The target, purine nucleoside phosphorylase: MDSVLVSACLRGVPCRFDGRAKASAEVDAAVAGRDVVSFCPEAAGGLPTPRRPAELVGGDGHDVLDGGARVVEDTGRDVTAAFVAGAHRALAAARASGCTEALLMPRSPSCGRGAVHDGSFGGELVAGDGVTAALFERNGIRVRPAPGA

The starting design, a 92-residue minibinder: NNVRFEELASNPNLSVYEFTFSLQGISYEAFVVDFLNENGERRFAFFLEGDNGDLATFEFDKDYRLVDVDFKDPEPLAAKLREILKEFLAQQ

Folding the sequences together gives this model.
């Protein structure tokens, strides 16, 4: 059976930017009977908990990986390098456990799949992927947004 | 140092390398992100994971000045990472 990587906050780890967890019965059901690797790419990139909210600016996670976009905190602090490092640590963890699939937190600048915030810090969403989600897809790990989040 | 850097990604404004090293009995798995910040300044952000569970981040400018750090007793690692950064730049 393949292992699945799951955003740590969805498994009850309080590692979101606001220090909260988002434990989800739907996620627990979706991974029932599988080996789960819980991982928080933002924490793995050395970012503290709690921390300022961050959004993608100038493009999505694919653009970040290509050097054309950034991840910026609401204070203006550039945290792009931390997000990129955390994504690569997440990829290494997924590979070490044989994961071919990940269930990630929706809309996150790291984990979002299909929709991310637009960099205005105004709640607006645009089509795109977070940095970790983009890196995973580029490396053969299928990313799905977590249900019920 | 004889550190071997493995390139994981390379783009005009951002490159990522993986390497390992030891200091004071602790083995570190590390990334260095070689990037241009929002002001066009070249920076080198190191992201370390020690086999003792420590996580540390260090950021240097092109002149080897420590411009940011998240670790509570940084100087032994900062000195080692300056040596590593000099080797990294010499290998480019």
């Amino acid at each position: 059976m393949d292992s699945v990587l799951v955003s740590a906050c969805l498994r009850g780890v309080p590692c979101r930017f606001d220090g909260r967890a988002k434990a989800s019965a739907e996620v627990d059901a979706a991974v029932a009977g599988r080996d789960v690797v819980s991982f928080c790419p933002e924490a793995a990139g050395g970012l503290p908990t709690p921390r300022r909210p961050a959004e993608l600016v100038g493009g999505d996670g694919h653009d970040v990986l290509d050097g054309g976009a950034r991840v910026v905190e609401d204070t203006g602090r550039d945290v792009t390098a931390a997000f990129v490092a955390g994504a690569h640590r997440a990829l290494a963890a997924a590979r070490a456990s044989g994961c071919t699939e990940a269930l990630l937190m929706p809309r996150s600048p790291s984990c979002g799949r299909g929709a991310v915030h637009d960099g205005s810090f105004g709640g607006e969403l645009v089509a795109g992927d977070g940095v970790t989600a983009a890196l995973f897809e580029r490396n053969g790990i299928r990313v799905r947004p977590a249900p019920g989040a | 140092n004889n550190v071997r850097f493995e390139e994981l990604a390379s783009n005009p404004n951002l490159s990522v390398y993986e390497f390992t090293f030891s200091l004071q009995g602790i083995s570190y798995e590390a990334f260095v992100v070689d990037f241009l910040n929002e002001n066009g300044e070249r920076r080198f952000a190191f992201f370390l994971e020690g086999d003792n569970g420590d996580l540390a981040t260090f950021e240097f400018d092109k002149d080897y000045r420590l411009v940011d750090v998240d670790f509570k007793d940084p100087e032994p690692l900062a000195a080692k990472l300056r040596e590593i950064l000099k080797e990294f730049l010499a290998q480019q």

The site centred on a target helix bearing Ala81, Ala82, Val84, Ala85, His88 and Arg89. The binder's strands covered it with Leu8, Leu14, Val16, Phe31, Val33, Phe35 and Phe47. Around this patch, polar binder residues met the target's Leu65 to Gly67, Arg70 and Arg77.

All structures and binding outcomes here were computed, not measured. Each step applied its swaps to the best design so far and was compared with it, and swaps were carried forward only where stated.

## Step 1: Positions 13 and 55

With N13K and L55M, predicted binding was greatly improved, and both were kept. The binder's Leu55 had only grazed target Ala43, whereas Met55 packed against target Ala44. Binder Lys13 stayed against target Gly67 but lacked the asparagine's hydrogen bond. Methionine's flexible reach may have helped, although neither swap was tested alone.

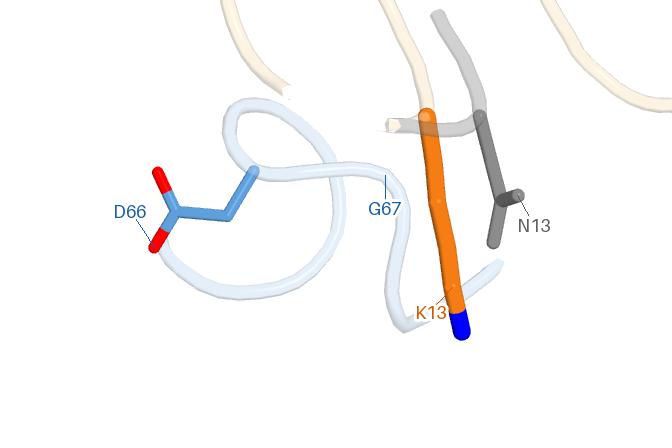
N13K beside target Asp66 and Gly67, with the old side chain gray, the new one orange and target residues blue. Each close-up shows one of several predicted models, with close polar atoms joined by dashes; the description keeps to bonds found in a majority of the models.

## Step 2: Positions 16, 33 and 48

V16N, V33I and L48H made predicted affinity much lower. No reliable bound arrangement emerged. The binder's Val16 had rested on target His88, and its Val33 on target Ala81, so added polarity or bulk may have disturbed the central patch.

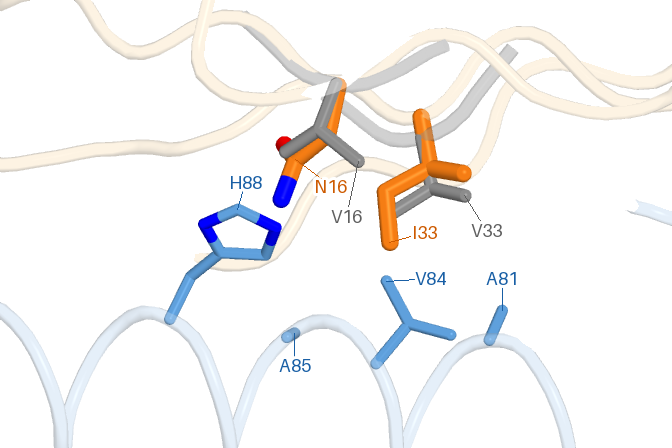
V33I and V16N laid onto the earlier design's pose, near target Ala81, Val84, Ala85 and His88.

## Step 3: Positions 11, 31 and 70

Together, N11R, F31W and D70T were predicted to weaken binding sharply. The binder could not be placed with confidence. Its Asn11 had hydrogen-bonded to the backbone of target Leu65, and its Phe31 had covered target His88 and Arg89. Larger replacements may have crowded either spot.

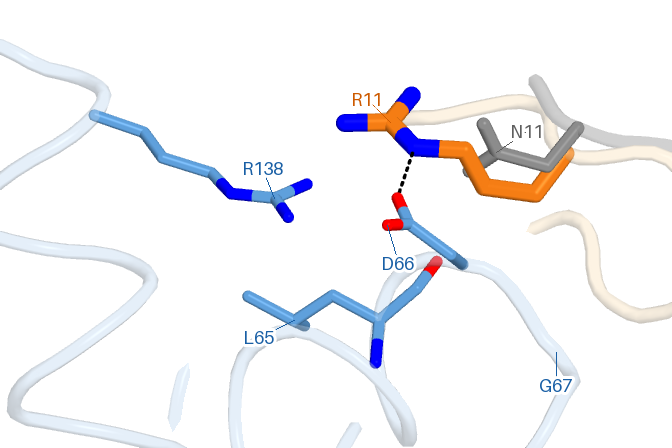
N11R with target Leu65, Asp66, Gly67 and Arg138.

## Step 4: Positions 13, 31 and 38

The variant carrying K13L, F31E and E38Y was predicted to bind far worse. Binder Leu13 still touched target Gly67, and binder Tyr38 traded a salt bridge with target Arg70 for broader packing. Binder Glu31 paired with target Arg89, but target His88 lost contact with binder positions 31 and 16. The new contacts apparently could not repay these losses.

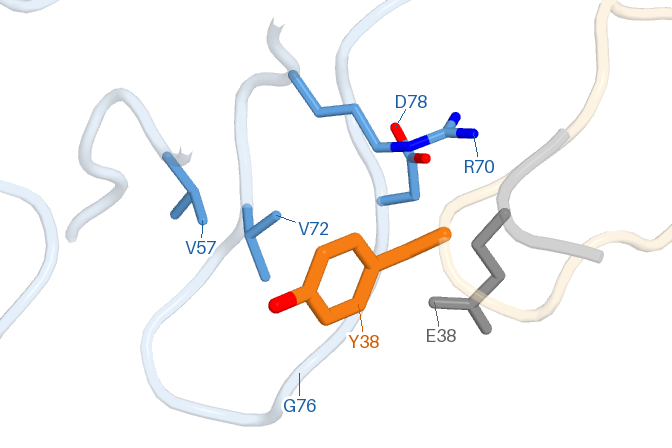
E38Y among target Val57, Arg70, Val72 and Asp78.

## Step 5: Positions 16 and 48

After V16F and L48Q, predicted binding was greatly reduced. The complex was too uncertain to inspect. Phenylalanine preserved the nonpolar character of binder position 16, but may have been too large for the space beside target His88.

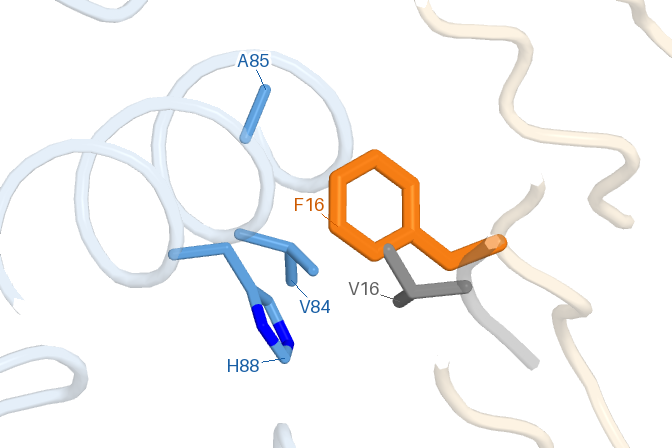
V16F near target Val84, Ala85 and His88.

## Step 6: Positions 47 and 48

F47L and L48V lowered predicted affinity. Binder Leu47 still met target Gly45, Ala81, Ala82 and Ala85, but its backbone no longer hydrogen-bonded to target Arg89, which engaged binder Glu29 and Glu49 instead. Binder Phe35 also left target Ala81, while binder position 48 remained marginal.

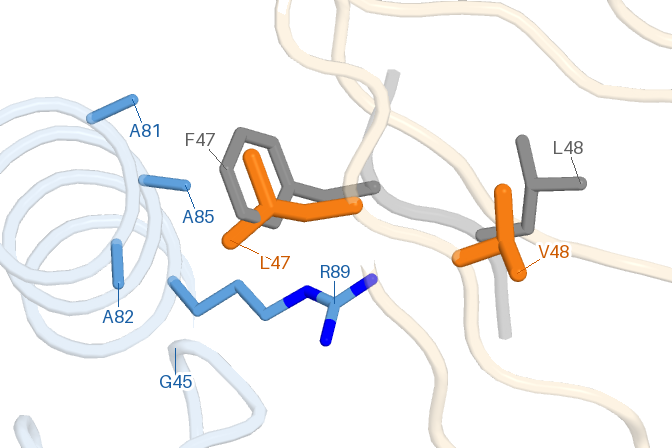
F47L and L48V with target Gly45, Ala81, Ala82, Ala85 and Arg89.

## Step 7: Positions 8 and 13

The pair L8S and K13T was predicted to weaken binding greatly. No dependable pose was found. Binder Leu8 had lain against target His88, and a small polar serine probably covered that ring poorly, though removing the lysine beside target Gly67 may also have mattered.

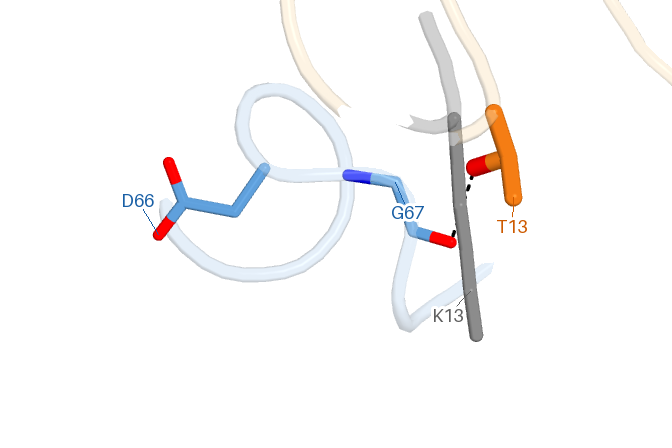
K13T beside target Asp66 and Gly67.

## Step 8: Position 47

On its own, F47L reduced predicted binding. Again binder position 47 lost its backbone hydrogen bond to target Arg89, and binder Phe35 lost target Ala81. Alanines make a shallow surface, which a broad phenyl ring plausibly covered better than a branched leucine.

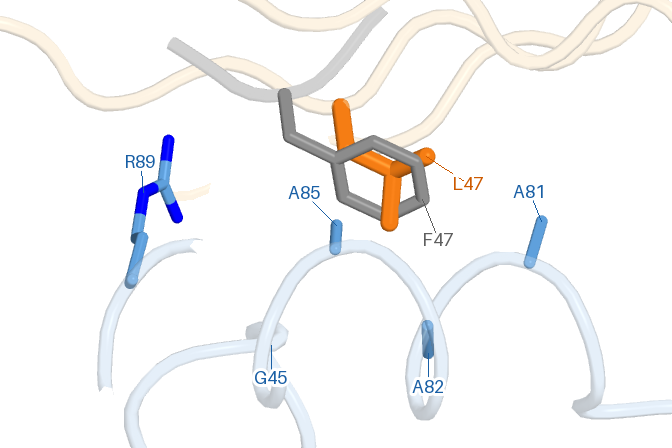
F47L facing target Gly45, Ala81, Ala82, Ala85 and Arg89.

## Step 9: Positions 9, 11 and 57

A9S, N11S and T57R gave higher predicted affinity, and all were carried forward. Binder Ser9 hydrogen-bonded to target His88, which alanine had hardly reached. At binder position 11, the hydrogen bond moved from the backbone of target Leu65 to that of Asp66. Binder Arg57 brought a positive charge near target Arg77, so the serines may have outweighed some repulsion.

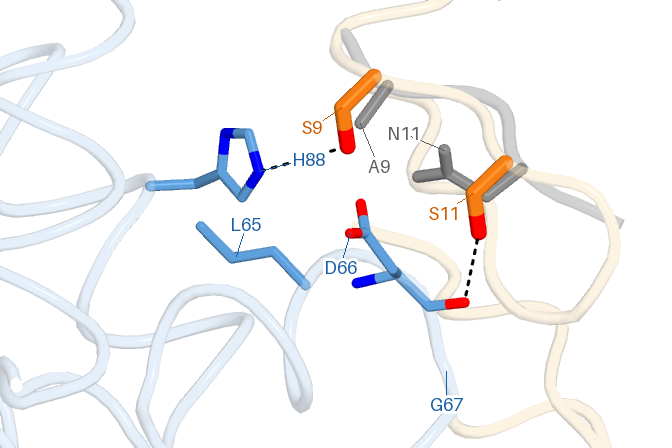
N11S and A9S with target Leu65, Asp66, Gly67 and His88.

## Step 10: Positions 47, 49 and 55

With F47Y, E49Q and M55V, the design was predicted to bind much worse. Its placement became uncertain. Tyrosine may have pushed a hydroxyl against the target's alanines, and valine may have been too short to reach target Ala44 as methionine had.

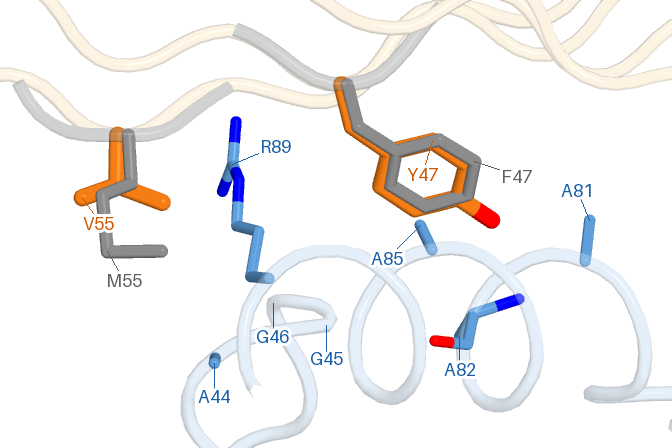
F47Y and M55V near target Ala44, Ala81, Ala82 and Ala85.

## Step 11: Positions 9 and 49

S9R and E49L sharply reduced predicted binding. Binder Arg9 gave up the hydrogen bond to target His88 for one to the backbone of target Leu65 and a salt bridge with target Asp66. It also approached target Arg138, whose like charge may have offset those gains. Binder position 49 only brushed target Arg89 before and after.

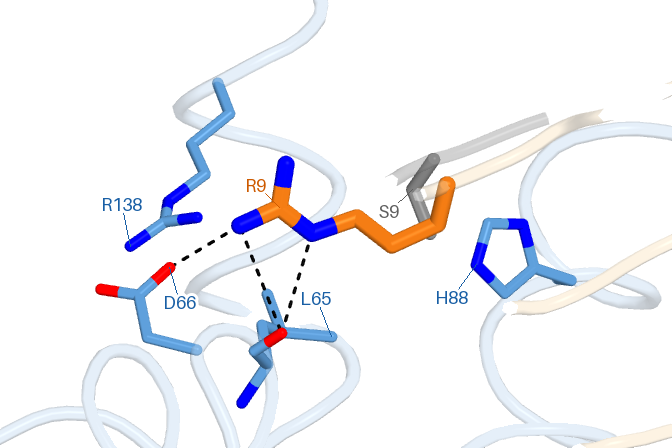
S9R among target Leu65, Asp66, His88 and Arg138.

## Step 12: Positions 31, 38 and 48

Following F31E, E38N and L48Q, predicted affinity was far lower. Binder Glu31 again formed a salt bridge with target Arg89 and lost target His88, while binder Asn38 stayed against target Arg70. The echo of step 4 suggested that a charge at position 31 suited this largely nonpolar patch poorly, though neither step isolated it.

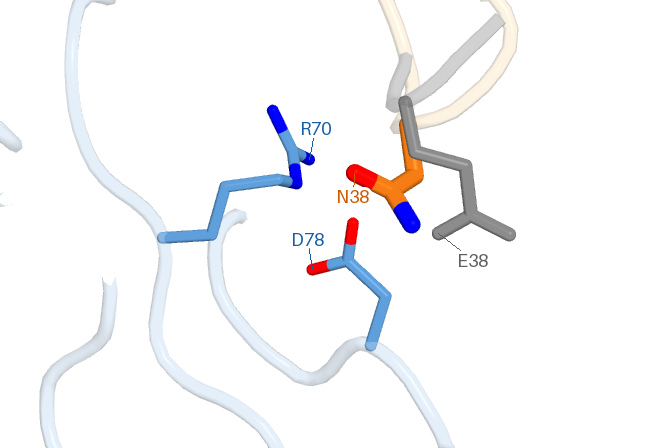
E38N beside target Arg70 and Asp78.

## Step 13: Position 31

The single swap F31L was predicted to strengthen binding and was kept. Binder Leu31 packed against target Ala85 instead of His88 and retained target Arg89. Binder Val33 gained target Val84, and binder Glu49 settled against target Arg89. Contact with His88 was thus dispensable at this position, and a smaller nonpolar side chain perhaps let the sheet sit closer.

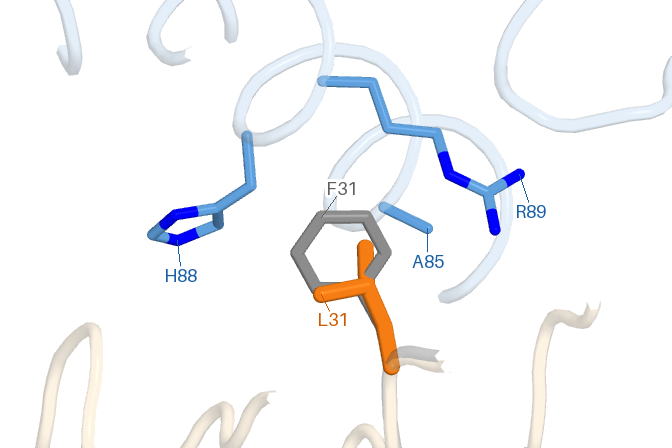
F31L with target Ala85, His88 and Arg89.

## Step 14: Positions 16, 48 and 49

V16K, L48G and E49K left predicted binding greatly reduced. No trustworthy complex resulted. The lysines may have buried a charge beside target His88 and repelled target Arg89, while glycine could have loosened the binder's strand.

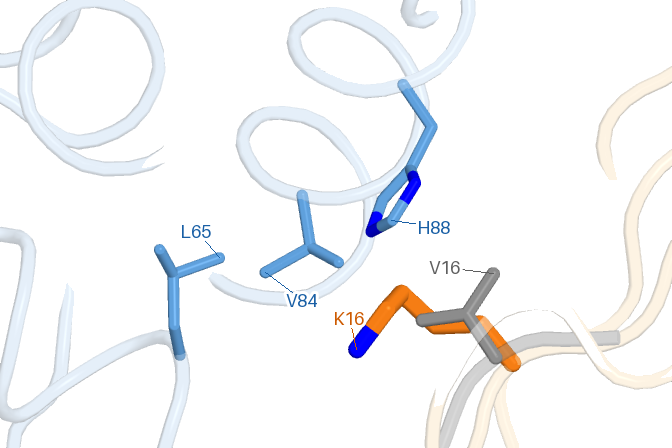
V16K near target Leu65, Val84 and His88.

## Step 15: Positions 11 and 47

With S11G and F47H, the variant was predicted to bind worse than the best design so far. Binder Gly11 lost the serine's hydrogen bond to target Asp66, although its neighbours picked up contacts there. Binder His47 hydrogen-bonded to the backbone of target Gly45 but left target Ala81, possibly a poor exchange on this nonpolar surface.

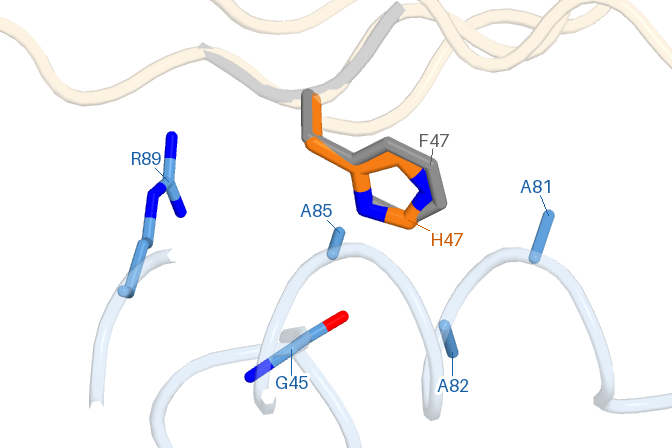
F47H facing target Gly45, Ala81, Ala82, Ala85 and Arg89.

## Step 16: Positions 16 and 38

V16Y and E38D brought a large drop in predicted affinity. Without a credible pose, contacts could not explain it. Tyrosine may have crowded target His88, or the shorter aspartate may have missed target Arg70.

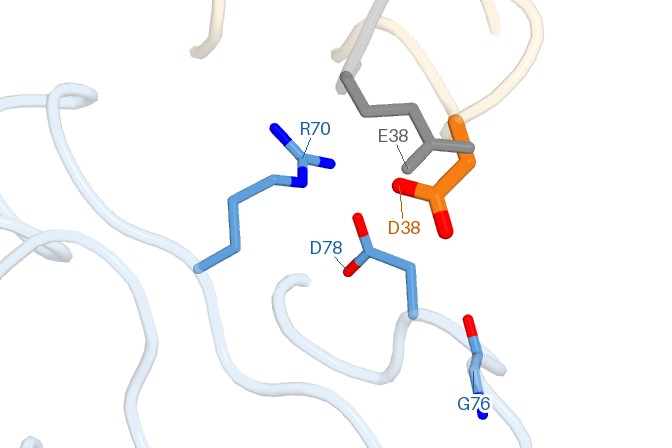
E38D near target Arg70, Gly76 and Asp78.

## The resulting design

The best design overall carried A9S, N11S, N13K, F31L, L55M and T57R. Its interface was modelled with confidence, and it was predicted to bind far better than the start.

Its sequence: NNVRFEELSSSPKLSVYEFTFSLQGISYEALVVDFLNENGERRFAFFLEGDNGDMARFEFDKDYRLVDVDFKDPEPLAAKLREILKEFLAQQ

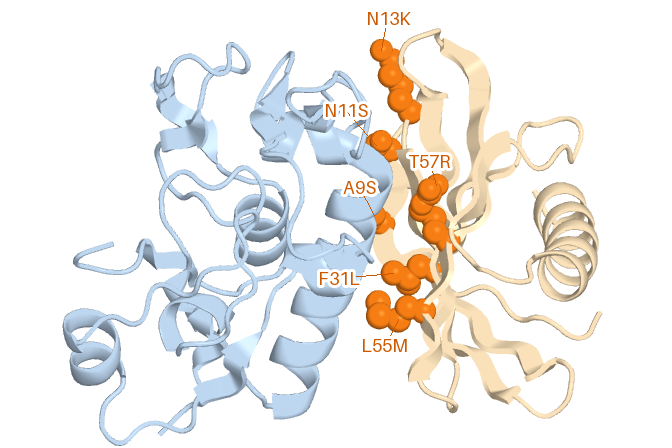
The whole final complex, with the target pale blue, the binder pale orange and side chains that differ from the start as orange spheres.

## What the target wants

The predictions favored a closely fitted nonpolar face over the target helix, built from binder Leu8, Leu14, Val16, Leu31, Val33, Phe35 and Phe47. Single swaps gave the firmest lessons: phenylalanine was preferred to leucine at position 47, and the reverse held at 31.

At the rim, grouped swaps pointed to small hydrogen-bonding side chains at binder positions 9 and 11, facing target His88 and Asp66, and to a long, flexible nonpolar one at 55, reaching target Ala44.

The predictions disfavored variants with polar, charged or aromatic replacements for binder Val16, glutamate or tryptophan at 31, polar rings at 47, or arginine at 9 or 11, though each came with other swaps. New salt bridges did not by themselves ensure better predicted binding, so preserving the fit of the nonpolar face appeared to matter more.